Designing a minibinder against an anti-sigma factor antagonist

The target is an anti-sigma factor antagonist from the Terrabacteria group.

Target sequence: MAPISVTLARRDPPAAVVALVGEHDAYSSERLENELTVLLEEGLRIVVDLRDATFIDSTTLGVLLGARQRAEQAGLGFALVLPKDEYAQVHQILELTQLGRAFASFSSLDDGLRAARAGQAARRPSKAA

Starting minibinder: QHPPLSRALLDQAMQAVKDHKGFYTEEELKRTAEQIKKHYEESNGLTEAARRKAQAYVDEVLA

Co-folded model of the target and the binder:
């Protein structure tokens, strides 16, 4: 069973960190969808922490895309925190599918929390440095 | 060492594109599916059967 853990960050505005550990597929995706739905209905900004996720499949991606859309529609934030290893499966699947463009994504939990609390639910266009 | 793109990863990517076609414009869908197909062709020196399977994925995605 792939762990999903939820940590509440109740500072104003309140957020939840949903950490996915290990391999996530259709067997775990219903639980993930239910957790995200409850958190969004409670008005929480969402950070999905994928730093320890070793595999996500099409169904899990679909759950994340749907939750991001619902967060955006509700004026709530939704951010991903990705593994530092750019060759991790999570990075590769997001890049190959181009679905990563839908998400505000970060390499640290602090950055993800800051963005989600600011109400960011989509990737912002990058500027030349 | 960086791991090479595996057949399983490419299959998963193509399936995800197919499952989430509504995320893409028609041009994005075509470009993304063709880019994944190129990875099949580059990764492993495809056999004729693997080439046909990769093209079938593209055709199914674009149908």
């Amino acid at each position: 069973m792939a762990p999903i853990s939820v940590t509440l960050a109740r500072r104003d505005p309140p957020a939840a960190v949903v950490a996915l550990v290990g391999e996530h597929d259709a067997y775990s995706s219903e639980r993930l969808e239910n957790e995200l739905t409850v958190l969004l209905e409670e008005g929480l900004r969402i950070v999905v922490d994928l730093r320890d996720a070793t595999f996500i499949d099409s169904t899990t991606l679909g759950v994340l895309l749907g939750a991001r859309q619902r967060a955006e529609q509700a004026g709530l934030g939704f951010a991903l925190v990705l593994p530092k290893d750019e060759y991790a499966q999570v990075h590769q699947i997001l890049e190959l599918t181009q679905l990563g463009r839908a998400f505000a994504s970060f390499s640290s939990l602090d950055d993800g929390l800051r963005a989600a609390r600011a109400g960011q639910a989509a990737r912002r266009p990058s500027k030349a440095a | 060492q960086h791991p090479p793109l595996s057949r399983a990863l490419l299959d998963q990517a193509m399936q995800a594109v197919k499952d989430h076609k509504g995320f893409y414009t028609e041009e994005e869908l075509k470009r993304t599916a063709e880019q994944i197909k190129k990875h099949y062709e580059e990764s492993n020196g495809l056999t004729e059967a693997a080439r046909r399977k990769a093209q079938a994925y593209v055709d199914e995605v674009l149908a």

All structures and binding effects here come from computation rather than measurement.

What happens when the starting binder, our first parent, receives A16Q/F23L in helix 1?

Result: The predicted effect is negative, and the parent stays. Binder A16 touches target S58, while Q16 also reaches target D57 and I93 and hydrogen-bonds to the I56 backbone. Position 23 only grazes the target either way. However, binder H20 loses its hydrogen bond to the target S58 side chain, and binder E28 its salt bridge to target R101. These losses may outweigh the gains.

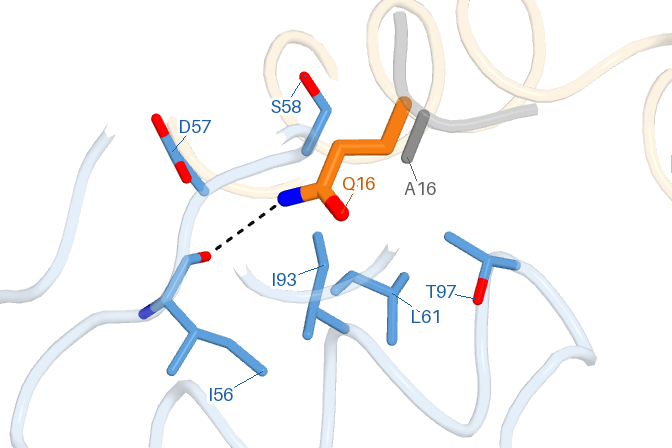
A16Q, with the old side chain gray, the new one orange, and target residues including I56, S58 and I93 blue. In every panel, a dashed line is a polar contact in that particular model; only those that persist from model to model count as bonds in the text.

How about L9Y/T32S, in helices 1 and 2?

Result: The pair is predicted to destabilize the complex greatly and is dropped. Binder L9 lies against target Q92, I93 and L96, whereas tyrosine meets only the polar Q89 and Q92. Binder S32 keeps contact with target Q98 but trades threonine's packing against target T97 for a hydrogen bond to its backbone. Lost hydrophobic contact at either position could be responsible.

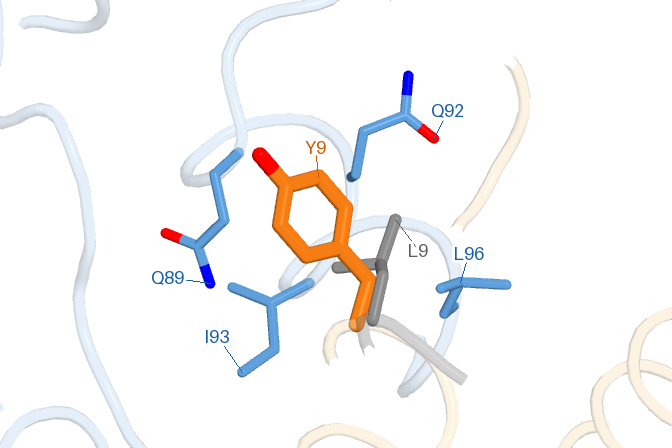
L9Y beside target Q89, Q92, I93 and L96.

What do the neighboring helix 2 substitutions Q35K/I36L do?

Result: They are predicted to be advantageous, and this design becomes the parent. Binder K35 brushes target Q98, where glutamine had no lasting contact, and L36 rests on target L96 as isoleucine did. Meanwhile, binder L10 leaves target L96 and binder E28 loses its salt bridge. The contacts do not explain the gain.

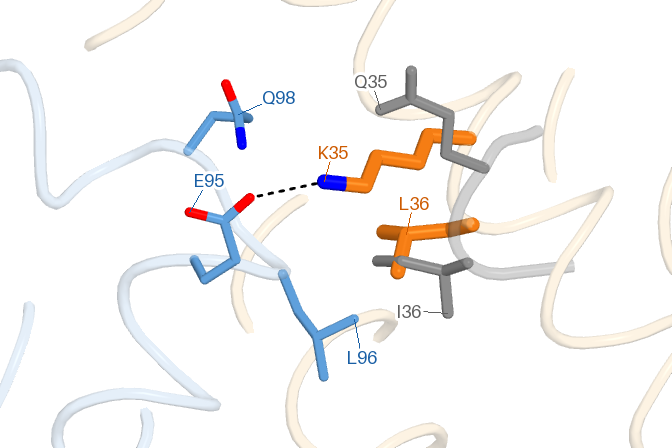
Q35K/I36L with target E95, L96 and Q98.

What follows from P3E/L9Q, in the opening loop and helix 1?

Result: The design is predicted to destabilize the complex and is set aside. Binder P3 sits against target Y87, a contact glutamate does not keep, and Q9 only skims target Q92 and L96. Both polar replacements probably cover these surfaces less well.

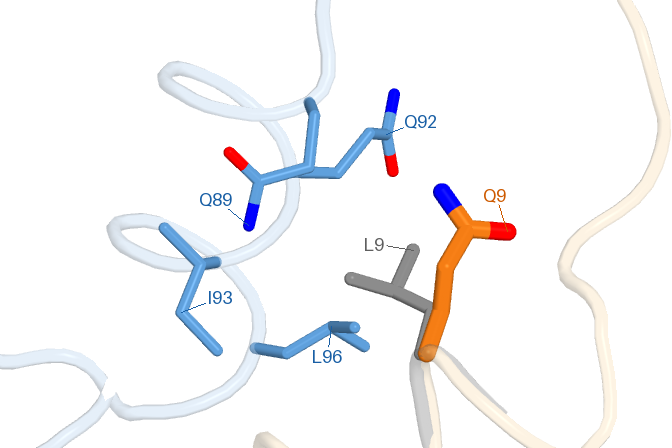
L9Q near target Q89, Q92, I93 and L96.

And L9V/Y24F, in helix 1 and the loop after it?

Result: The predicted effect is strongly negative, so the parent stands. The shorter valine hardly reaches target Q92, I93 and L96. Binder F24 still meets target L99 but lacks the hydroxyl that bonds to the target T97 backbone. Either loss may matter, and the return of binder E28's salt bridge does not rescue the design.

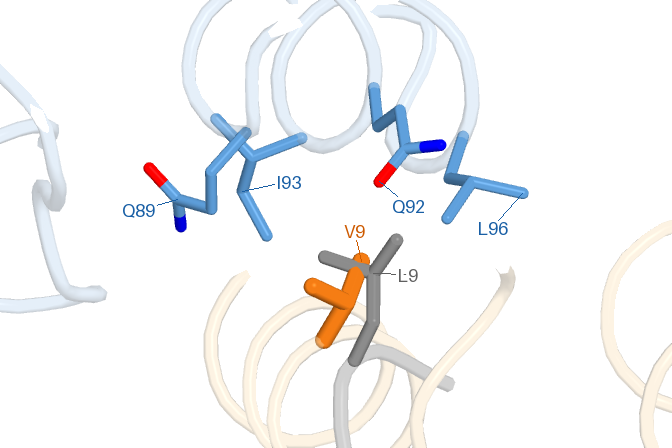
L9V with target Q89, Q92, I93 and L96.

How does helix 1 respond to L9I/H20P?

Result: The substitutions are predicted to be severely damaging and are discarded. The binder cannot be placed reliably on the target, so there are no new contacts to interpret. Proline may disrupt the helix and cannot make histidine's hydrogen bonds to target S58, though L9I could also contribute.

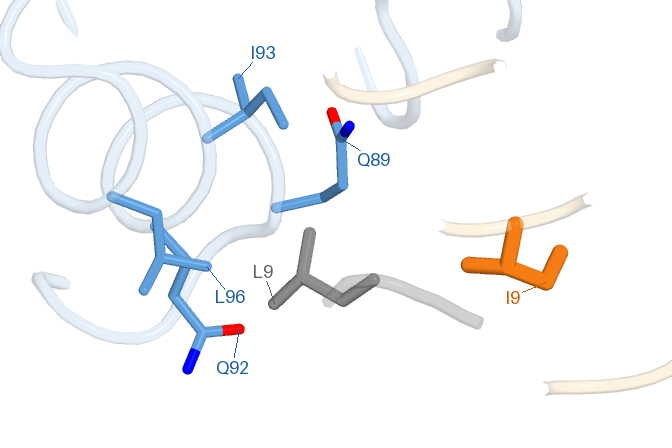
L9I, overlaid on the parent's pose, with target Q89, Q92, I93 and L96.

What about H20L/R31A, in helices 1 and 2?

Result: This pair is predicted to stabilize the complex and is carried forward. Binder H20 hydrogen-bonds to target S58 and touches L65, while L20 nestles against target S58, L61 and L99. A31 removes a positive charge near target R101, and binder D19 and F23 gain packing against target S58 and Q69, respectively. A better hydrophobic match and reduced repulsion are both plausible, but their shares cannot be separated.

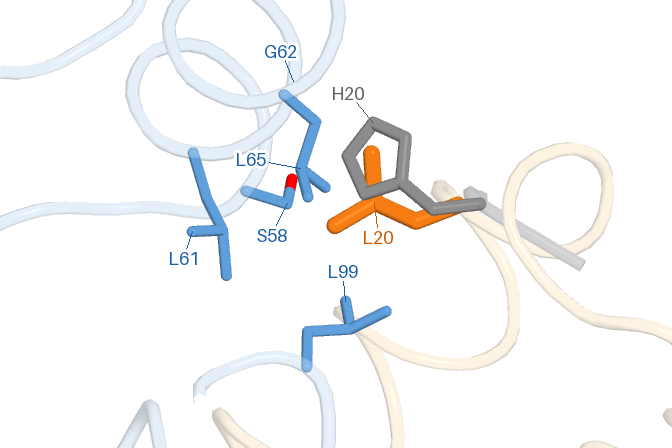
H20L among target S58, L61, G62, L65 and L99.

What does K30E/H39Y do in helix 2?

Result: It is predicted to be very damaging, and the parent is kept. Binder Y39 leans on target L96, which histidine only grazed, while position 30 has no stable target contact with either charge. Nothing in these contacts accounts for the drop.

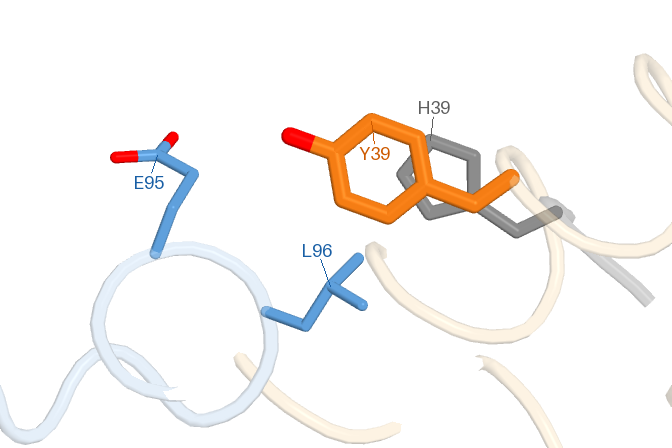
H39Y near target E95 and L96.

Suppose the tyrosine comes with an opening-loop substitution instead, as P4K/H39Y?

Result: This combination is predicted to be tolerated, about level with the parent, which stays. Binder Y39 again meets target L96, position 4 remains off the interface, and binder H2 loses target Y87. The comparison suggests that K30E caused the previous drop, perhaps by upsetting charge interactions within the binder.

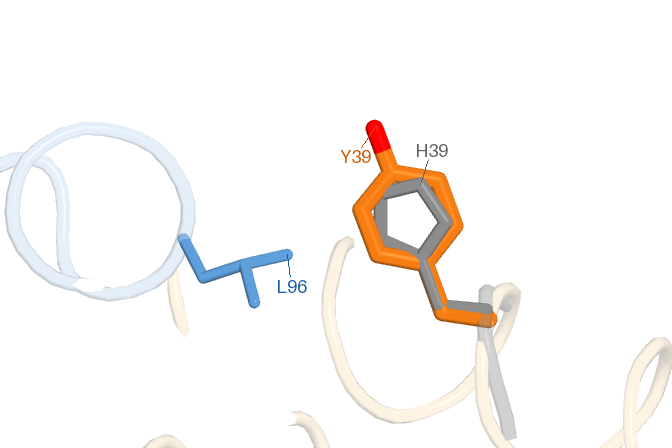
H39Y with target L96.

And with a helix 1 partner, as A16I/H39Y?

Result: The predicted effect is neutral, and neither substitution is kept. Binder I16 extends alanine's contact with target S58 to I93 and T97, and binder L20 picks up target G62. There appears to be room for a larger side chain, but the added packing brings no evident benefit.

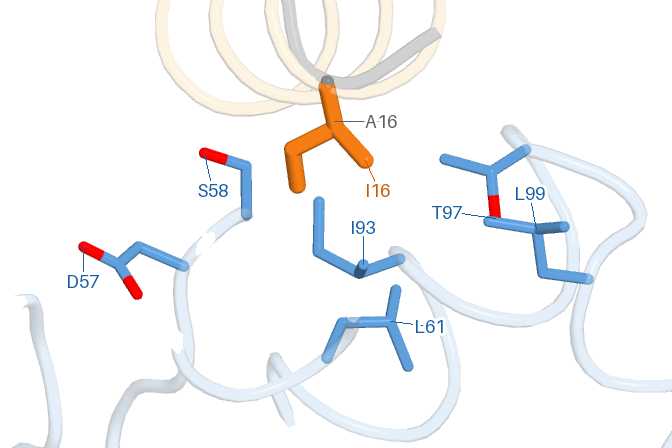
A16I among target residues including S58, I93 and T97.

Where does Q12E/V17N, within helix 1, lead?

Result: It is predicted to destabilize the complex sharply and is rejected. In the parent, binder Q12 lies against target F55 and I93 and hydrogen-bonds to Q89 and the I56 backbone. Glutamate keeps that packing but bonds to the target S58 backbone instead, with its negative charge beside target D57. Binder N17 loses valine's contact with target T97. Repulsion and lost packing may both contribute.

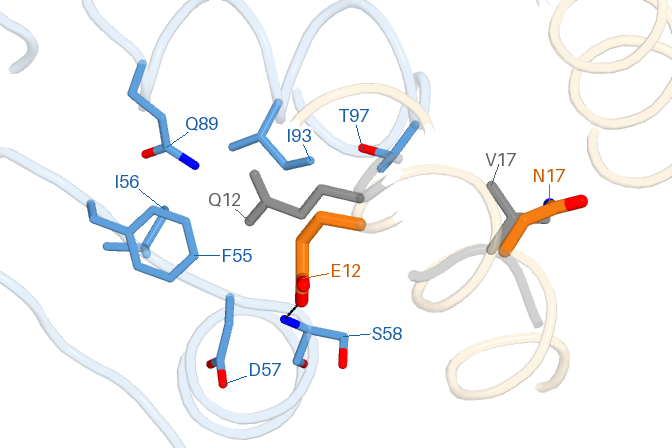
Q12E/V17N with target residues including F55, I56, D57, Q89 and T97.

How does A16I/K53R, in helices 1 and 3, compare with the parent?

Result: Predicted stability is essentially unchanged, so the parent remains. Binder I16 again adds target I93 and T97 to its S58 contact, while neither lysine nor arginine at 53 engages the target. Once more, a broader contact is no guarantee of a better design.

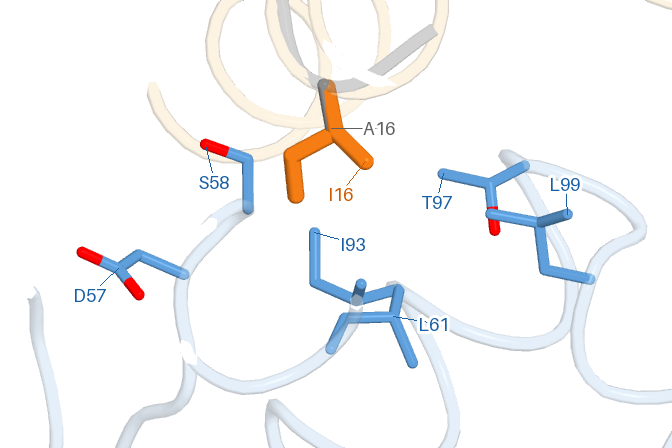
A16I beside target residues including S58, I93 and T97.

What if both substitutions fall in helix 3, as K53R/Y57I?

Result: They are predicted to be damaging and are not retained. Neither position holds a target contact before or after, and binder L10 and H39 even gain packing on target L96. Since K53R was tolerated in the previous design, losing the large aromatic Y57 is the likelier cause, possibly through the binder's own fold.

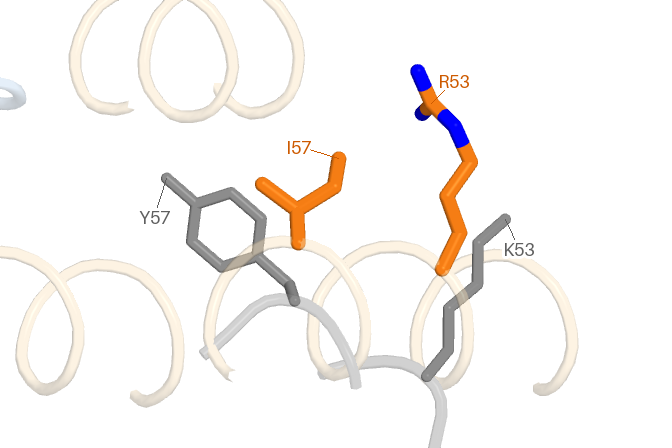
K53R/Y57I, with no target residue near enough to draw.

What should we expect from A16I/V61I, in helices 1 and 3?

Result: The predicted effect is negative, leaving the parent in place. Binder I16 makes the same contacts as before and position 61 stays off the interface, but binder F23 loses target Q69. Given the neutral designs containing A16I, suspicion falls on V61I, whose extra bulk might shift the helices.

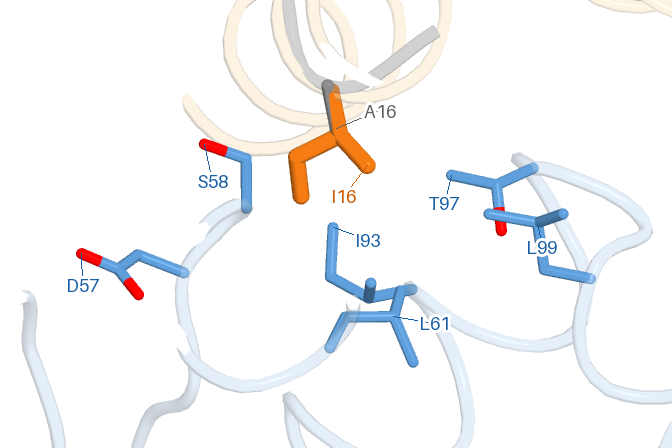
A16I with target residues including S58, L61, I93 and T97.

How does A8I/E41V, in helices 1 and 2, fare?

Result: It is predicted to be tolerated, without a gain that would replace the parent. Neither position contacts the target steadily in either form, so the added hydrophobic groups presumably have nothing there to cover.

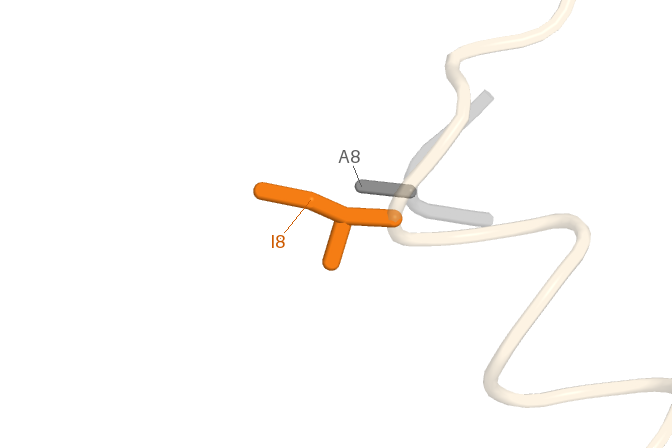
A8I, with no target residue within drawing range.

What comes of P3I/K35E, in the opening loop and helix 2?

Result: Little change is predicted, and the parent continues. Isoleucine takes over proline's contact with target Y87, and binder position 35 brushes target Q98 whichever charge it carries. This hints that the positive charge of K35 is dispensable.

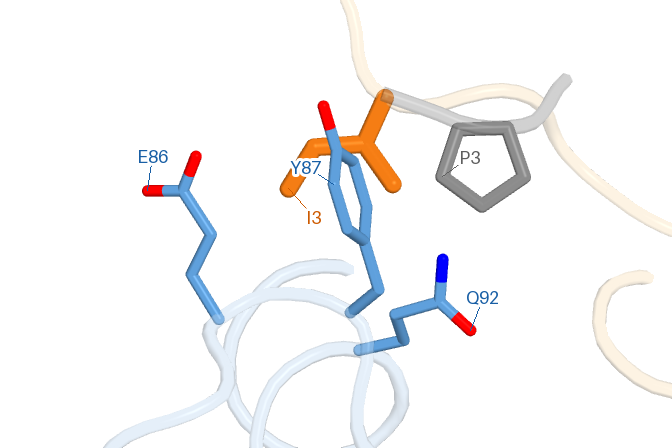
P3I near target E86, Y87 and Q92, with the parent overlaid on the new pose.

What is the effect of A13H/Y24L, in helix 1 and the following loop?

Result: The pair is predicted to be highly damaging and is dropped. No dependable bound arrangement emerges. In the parent, the small A13 sits against target L96, where histidine may not fit, and leucine cannot reproduce binder Y24's hydrogen bond to the target T97 backbone. Either could be at fault.

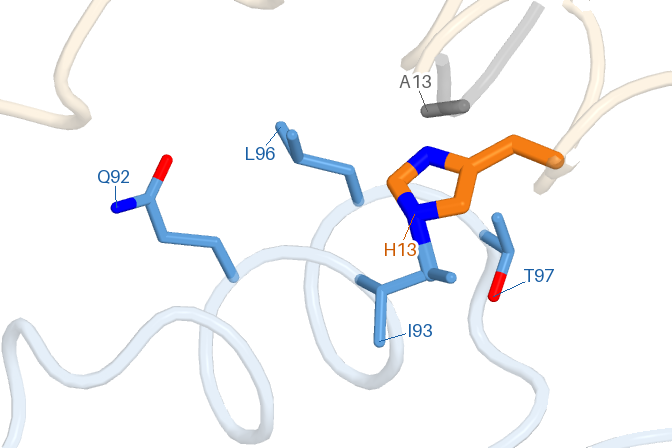
A13H with target Q92, I93, L96 and T97.

The best design overall carries H20L/R31A/Q35K/I36L and is predicted to form a far more stable complex than the starting binder.

Final sequence: QHPPLSRALLDQAMQAVKDLKGFYTEEELKATAEKLKKHYEESNGLTEAARRKAQAYVDEVLA

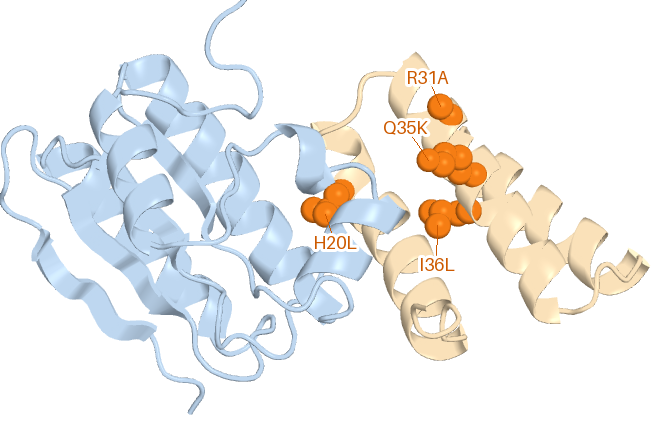
The final complex, with the target pale blue, the binder pale orange, and side chains that differ from the start as orange spheres.

So what does this target want from a binder? The predictions favor nonpolar cover for its helical surface: binder L9, A13 and L36 against target L96, binder V17 against target T97, and binder L20 against target L61 and L99. They also favor keeping well-placed polar groups, with the neutral binder Q12 bonding to target I56 and Q89, and the binder Y24 hydroxyl to the target T97 backbone. In the final design, binder D19 and T32 add hydrogen bonds to target S58 and Q98. There is latitude at binder position 3 (proline or isoleucine), 16 (alanine or isoleucine), 35 (either charge) and 39 (histidine or tyrosine).

Because the substitutions come in pairs, individual lessons remain inferences. With that caution, the predictions disfavor replacing binder L9 or Y24, adding bulk at 13, placing polar side chains at 16 or 17 or proline at 20, and setting like charges beside target D57 or R101. They also favor leaving binder K30, Y57 and V61 alone, although these residues make no steady contact with the target.